The target is ferrous iron transport protein A from Neobittarella massiliensis: MRAKELPARTLRDLRPGQSGRVGEVGGSGPLRTRLLELGLTPGVRVLVKKVAPFGDPIEISLRGYVLSLRKSQAQEITLAGR

The starting binder is an antibody Fv: VH: EVKLQESGPSLVKPSQTLSLTCSVTGDTITVGFWSWIRQFPGNRLEYMGFVNALGHTQYNPSLKSRISITRDTSKNQYYLDLNSVTTEDTAVYYCANGQLEYWGQGTTVTVSS VL: DIELTQSPATLSVTPGNSVSISCRASQSLREGDDVHMLFWYQQKSHESPRLLIKYADELESGIPSRFSGSGSGTDFTLSINSVETEDLAVYFCQQDLTPHWTFGGGTKLEIK

The heavy chain initially meets the target's R34–L38 helix, the following G39–V44 stretch and L62–Y65. The light chain reaches the target's S19, R21, R45 and R63. Numbering runs sequentially along each chain, not by an antibody scheme.

Every structure and outcome here comes from computation, not from an assay. Each round modifies the reference, the best design so far, and is compared with it.

## Round 1

What does heavy-chain G32T do?

Prediction: The effect is strongly negative. G32, in CDR-H1, forms a backbone hydrogen bond with target L36, whereas the threonine variant has no reliable pose. Such a close approach may leave no room for a side chain. The reference stands.

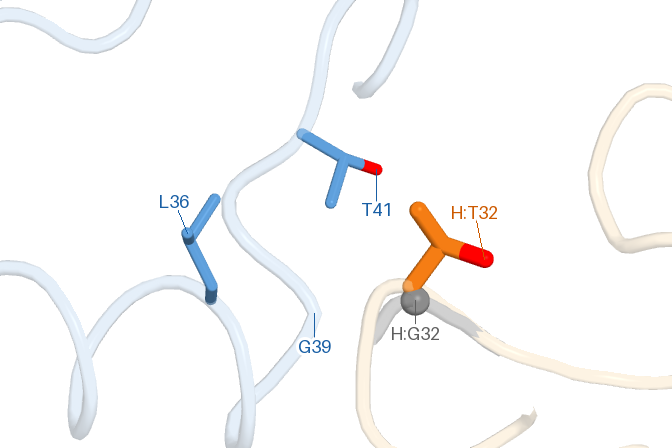
Heavy-chain G32T overlaid on the reference pose near target L36, G39 and T41, with the old side chain gray, the new orange and target residues blue. Throughout, dashed lines are the polar contacts of just the one model drawn; the text counts only contacts that most of the models share.

## Round 2

How do heavy-chain Q99D and light-chain W101A fare together?

Prediction: The variant is a far poorer predicted binder and is dropped. In the reference, CDR-H3's Q99 hydrogen-bonds to the target's G43 backbone, and CDR-L3's W101 lies against target R63. No dependable pose emerges after both shrink, and either change could be responsible.

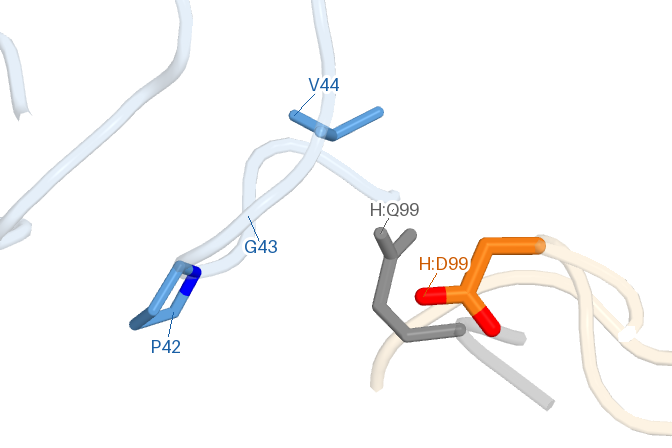
Heavy-chain Q99D beside target P42, G43 and V44.

## Round 3

What follows from heavy-chain A53L and G98L?

Prediction: Predicted affinity decreases, so neither is kept. In CDR-H2, A53 has a backbone hydrogen bond with target E37, which leucine only grazes. Heavy-chain L98 gains a backbone bond to target R63, but the pose shifts and heavy-chain G32 loses its bond to L36. Added bulk may displace the loops.

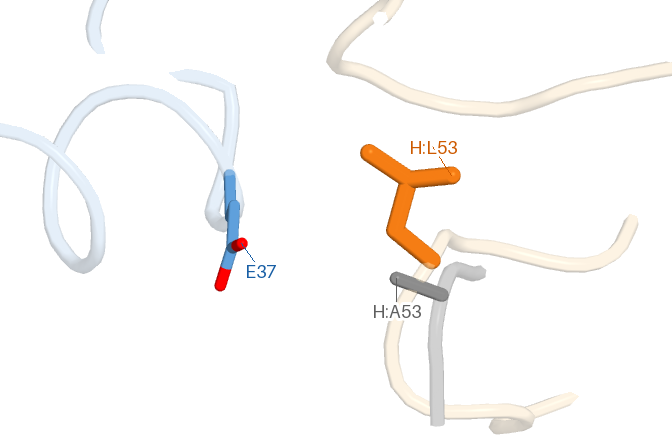
Heavy-chain A53L near target E37, with the old binder overlaid on the new pose.

## Round 4

What about heavy-chain G32Q and F33L with light-chain M37Q?

Prediction: The variant is far inferior by the score, lacks a trustworthy pose and is discarded. In the reference, heavy-chain F33 touches target G39, V44, L62 and R63, while light-chain M37 has no lasting contact. Replacing G32 could suffice, as in round 1, but the changes cannot be separated.

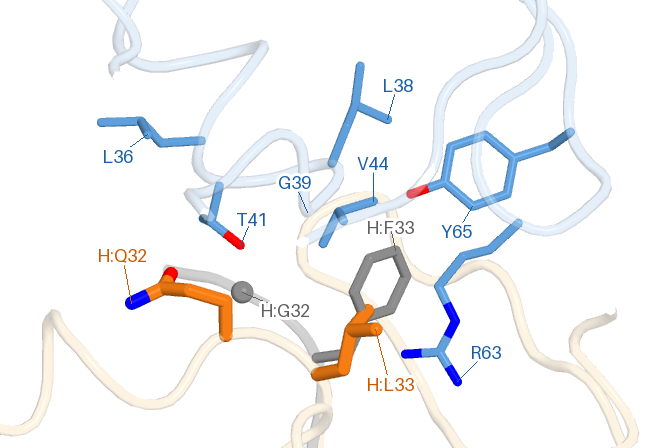
Heavy-chain G32Q and F33L overlaid on the reference pose near target L36, G39, V44 and R63.

## Round 5

What happens with heavy-chain A53G and light-chain M37A?

Prediction: Predicted binding is essentially unchanged, and the reference stays. Glycine keeps the backbone bond to target E37, while light-chain position 37 still makes no steady contact. Target R63 trades heavy-chain partners for light-chain ones, including a salt bridge with D96.

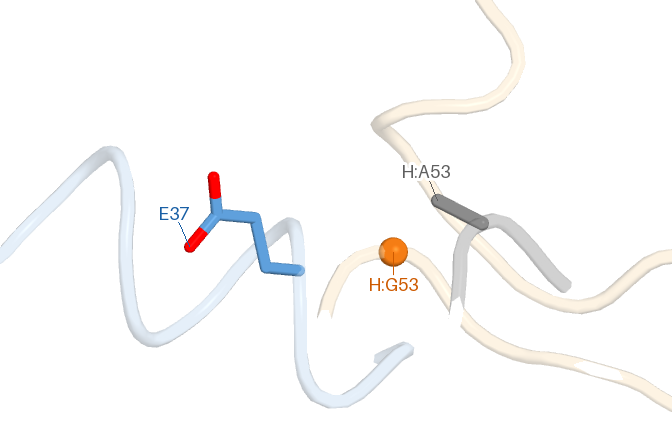
Heavy-chain A53G beside target E37.

## Round 6

How does light-chain L97F fare?

Prediction: Predicted binding is reduced, and leucine stays. L97, in CDR-L3, only brushes target R45, and the variant's pose is uncertain. The larger ring may crowd neighboring loops.

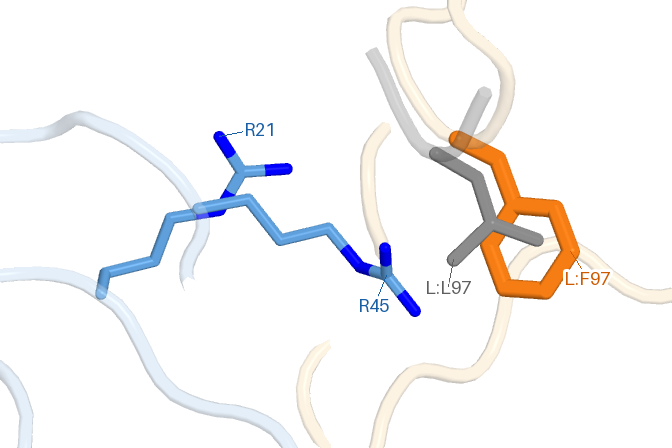
Light-chain L97F overlaid on the reference pose near target R21 and R45.

## Round 7

What comes of heavy-chain A53G and L54A with light-chain E31F?

Prediction: Predicted affinity increases, making this the new reference. Heavy-chain position 54 gives up contacts with target R34 and L38, but joins G53 in backbone bonding to E37. In CDR-L1, E31 trades its R45 salt bridge and S19 hydrogen bond for an aromatic ring against target S19, R45, V46, L47 and S61. Light-chain D96 also pairs with R63.

Small residues plausibly fit the helix, while phenylalanine covers partly nonpolar strand surface. No single change can be credited.

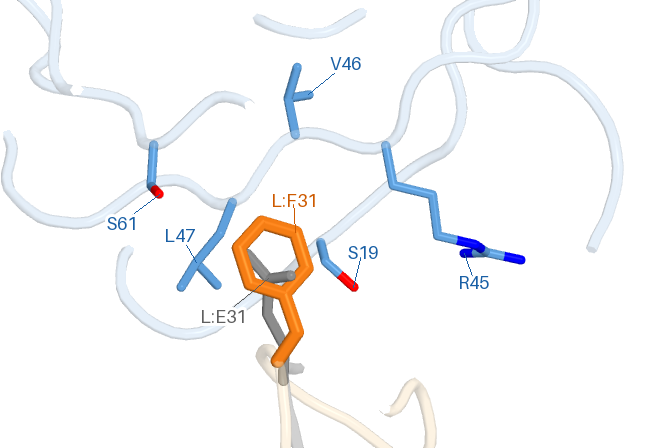
Light-chain E31F near target S19, R45, V46, L47 and S61, with the old binder overlaid on the new pose.

## Round 8

What do heavy-chain T30S and light-chain W101Q do?

Prediction: The effect is positive, and both carry forward. Heavy-chain position 30 remains marginal at the helix. Light-chain W101 rests on target R63 and bonds to its backbone, whereas glutamine hardly reaches it. Elsewhere, heavy-chain N52 regains a hydrogen bond to the L38 backbone, though some Y65 contacts disappear. The benefit may be indirect.

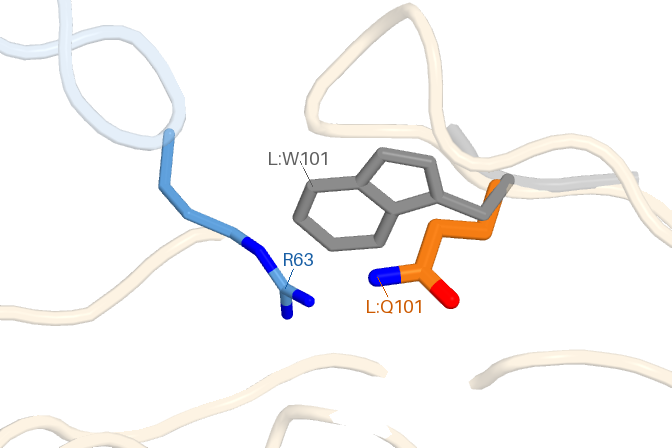
Light-chain W101Q near target R63, with the old binder overlaid on the new pose.

## Round 9

What about heavy-chain V31K and Q99N with light-chain D96G?

Prediction: Predicted affinity falls sharply, and the set is dropped. In the reference, heavy-chain V31 touches target L36 and T41, Q99 bonds to G43, and light-chain D96 pairs with R63. The variant has no credible pose. Shortening the glutamine and removing the acid may disrupt both polar links.

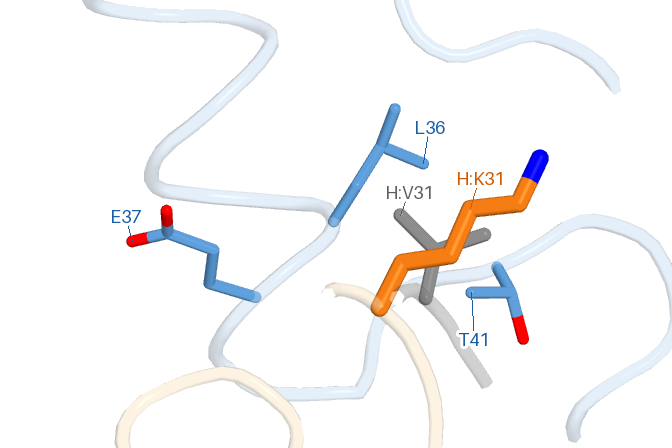
Heavy-chain V31K beside target L36, E37 and T41.

## Round 10

How does heavy-chain V31K fare with light-chain R30Y and H36Y?

Prediction: This is a poorer predicted binder, so the reference holds. Lysine keeps valine's contact with target L36 but loses T41. Neither light-chain position steadily touches the target before or after, and light-chain G32 gains a backbone bond to S19. These contacts do not clearly explain the decline.

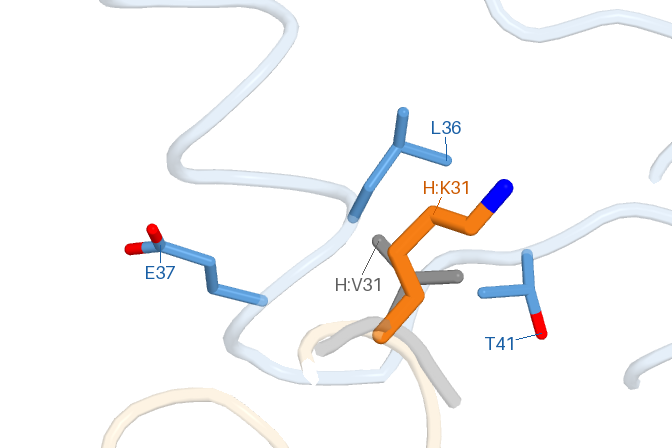
Heavy-chain V31K near target L36, E37 and T41.

## Round 11

What does heavy-chain V31K do alone?

Prediction: Predicted binding is improved, and this becomes the reference. Lysine again touches target L36 and gives up T41. Its positive charge might suit nearby E37, but no salt bridge appears, so the contacts leave the gain unexplained. The losses in rounds 9 and 10 probably stem from the accompanying changes.

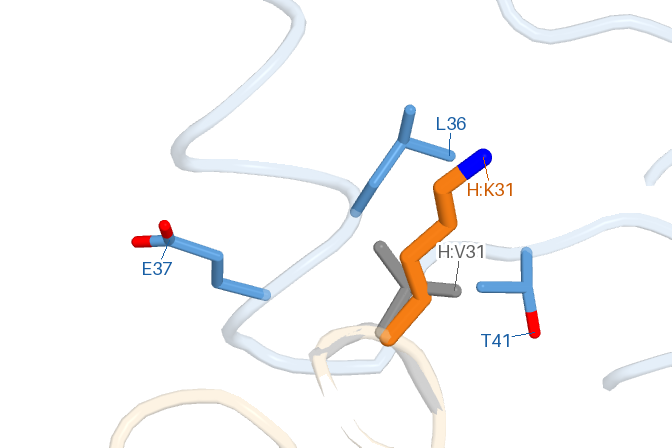
Heavy-chain V31K with target L36, E37 and T41.

## Round 12

What follows from heavy-chain Q99N with light-chain D96G and H100P?

Prediction: The effect is strongly negative, and none is retained. Asparagine loses glutamine's bond to the target's G43 backbone, and glycine loses aspartate's salt bridge with R63. Light-chain position 100 has no steady contact either way. The lost polar links are the likeliest cause.

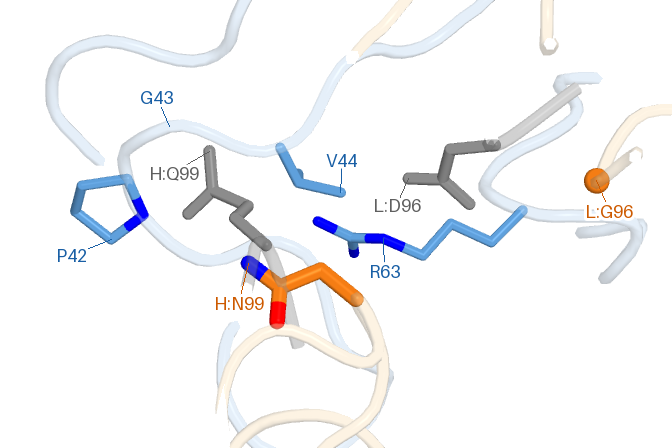
Heavy-chain Q99N and light-chain D96G near target P42, G43, V44 and R63.

## Round 13

How do heavy-chain H56I and Q99N fare?

Prediction: The pair is inferior by the score and is set aside. H56, in CDR-H2, rests against target Y65, while isoleucine merely skims L38. Asparagine again misses G43, perhaps because it is one carbon shorter than glutamine. Either loss could matter.

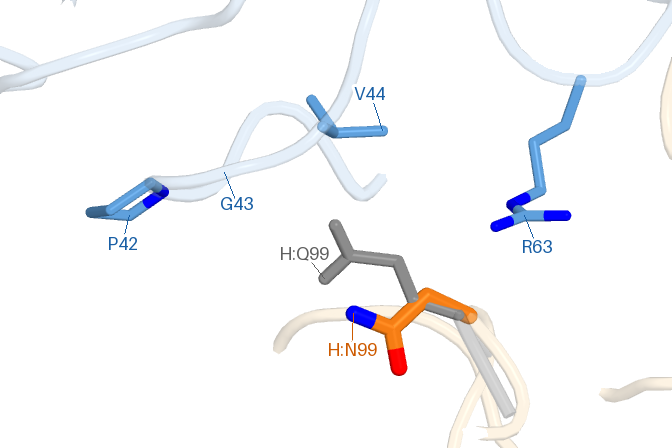
Heavy-chain Q99N near target P42, G43, V44 and R63.

## Round 14

What happens with heavy-chain Q99N plus light-chain D96G and L97A?

Prediction: Predicted binding is greatly reduced, leaving the reference in place. Heavy-chain N99 bonds through its backbone to target R63, but the G43 bond and the D96 salt bridge are gone. Light-chain contacts with G17 and R21 also lapse, while position 97 stays without steady contact. The new bond apparently cannot compensate.

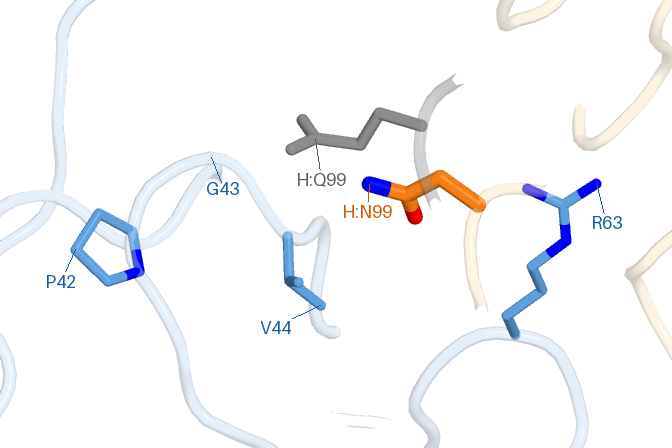
Heavy-chain Q99N with target P42, G43, V44 and R63.

## Round 15

What does light-chain R30Y do alone?

Prediction: Predicted affinity drops steeply, so arginine stays. Neither residue steadily touches the target, and light-chain G32 even gains a backbone bond to S19. The contacts do not explain this, though R30 may help shape CDR-L1. The change probably contributes to round 10's decline too.

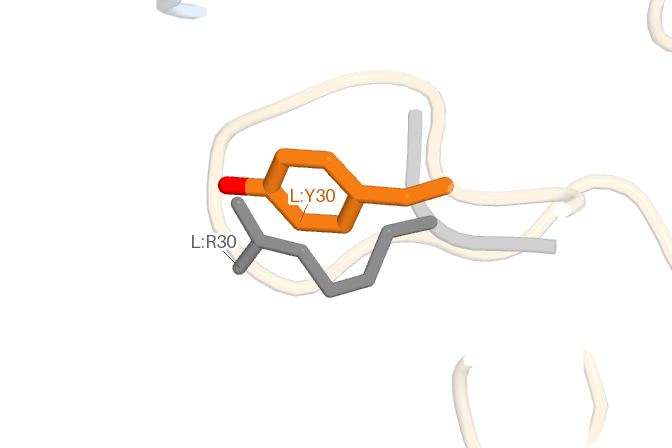
Light-chain R30Y, with no target residue close enough to draw.

## Round 16

What comes of heavy-chain F33Y and light-chain D33Y?

Prediction: The variant is a much poorer predicted binder and is not kept. In the reference, heavy-chain F33 sits against target G39, L62 and R63, and light-chain D33 shares a backbone bond with G17. No convincing pose remains. An added hydroxyl may crowd the first site, or a bulky ring may disturb the second.

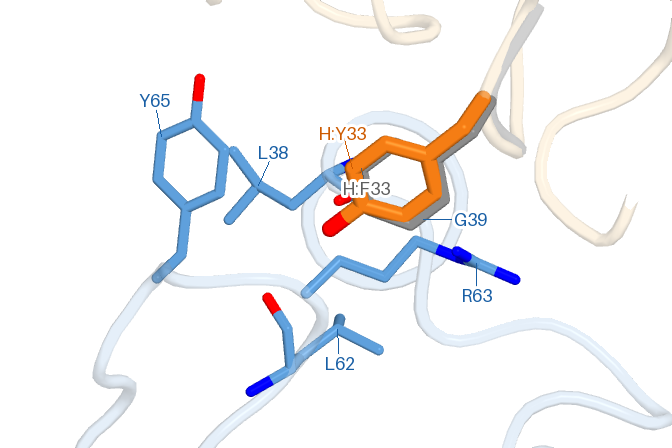
Heavy-chain F33Y overlaid on the reference pose near target L38, G39, L62, R63 and Y65.

## Round 17

How does light-chain L97A fare alone?

Prediction: The effect is about neutral, and the reference stands. Neither side chain steadily contacts the target. This position seems to tolerate trimming better than the enlargement in round 6.

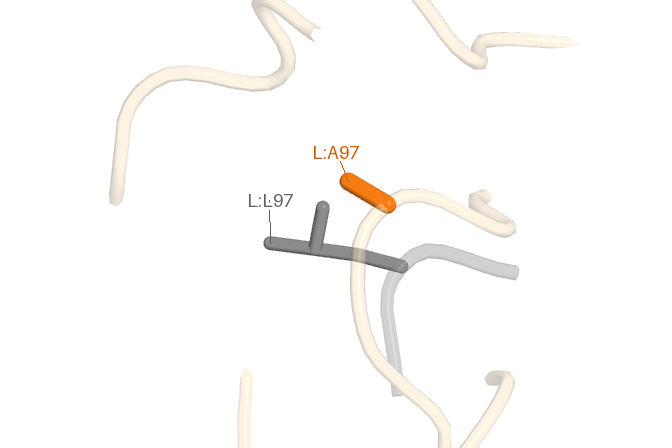
Light-chain L97A, with no target residue close enough to draw.

## What the target wants

The best design, from round 11, carries heavy-chain T30S, V31K, A53G and L54A with light-chain E31F and W101Q. It is a far better predicted binder than the start, with a confidently modelled interface.

Its sequence is: VH: EVKLQESGPSLVKPSQTLSLTCSVTGDTISKGFWSWIRQFPGNRLEYMGFVNGAGHTQYNPSLKSRISITRDTSKNQYYLDLNSVTTEDTAVYYCANGQLEYWGQGTTVTVSS VL: DIELTQSPATLSVTPGNSVSISCRASQSLRFGDDVHMLFWYQQKSHESPRLLIKYADELESGIPSRFSGSGSGTDFTLSINSVETEDLAVYFCQQDLTPHQTFGGGTKLEIK

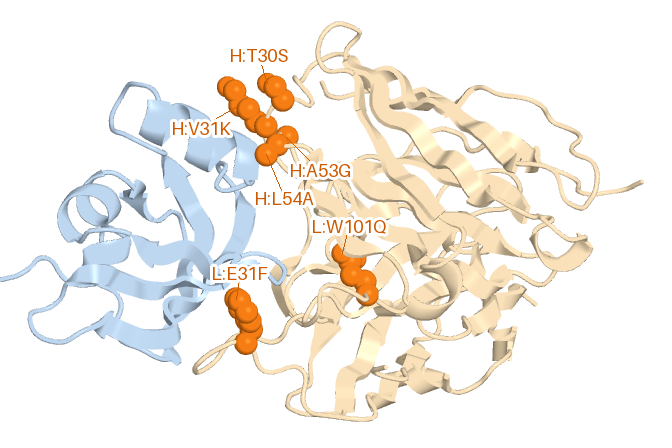
The final complex, with the target pale blue, the binder pale orange and side chains that differ from the start as orange spheres.

At the target's helix, the predictions favor small residues that allow backbone hydrogen bonds: heavy-chain G32 to L36, and G53 and A54 to E37. Heavy-chain N52 bonds to L38, and lysine outperforms valine at heavy-chain 31.

The favored design places rings on neighboring surfaces: heavy-chain F33 on G39, L62 and R63, heavy-chain F50 and H56 on Y65, and light-chain F31 across S19 and R45–L47. Heavy-chain Q99 supplies an amide long enough to reach G43. Light-chain acids D96, E58 and D57 meet target R63, R21 and R82, respectively. Most of these preferences are inferred from contacts or combined changes.

The predictions argue against replacing heavy-chain G32, adding bulk at heavy-chain 53 and 98 together, and surrendering the Q99 and D96 links. They also disfavor aromatic rings at light-chain 30 and 97, although neither position makes a steady target contact.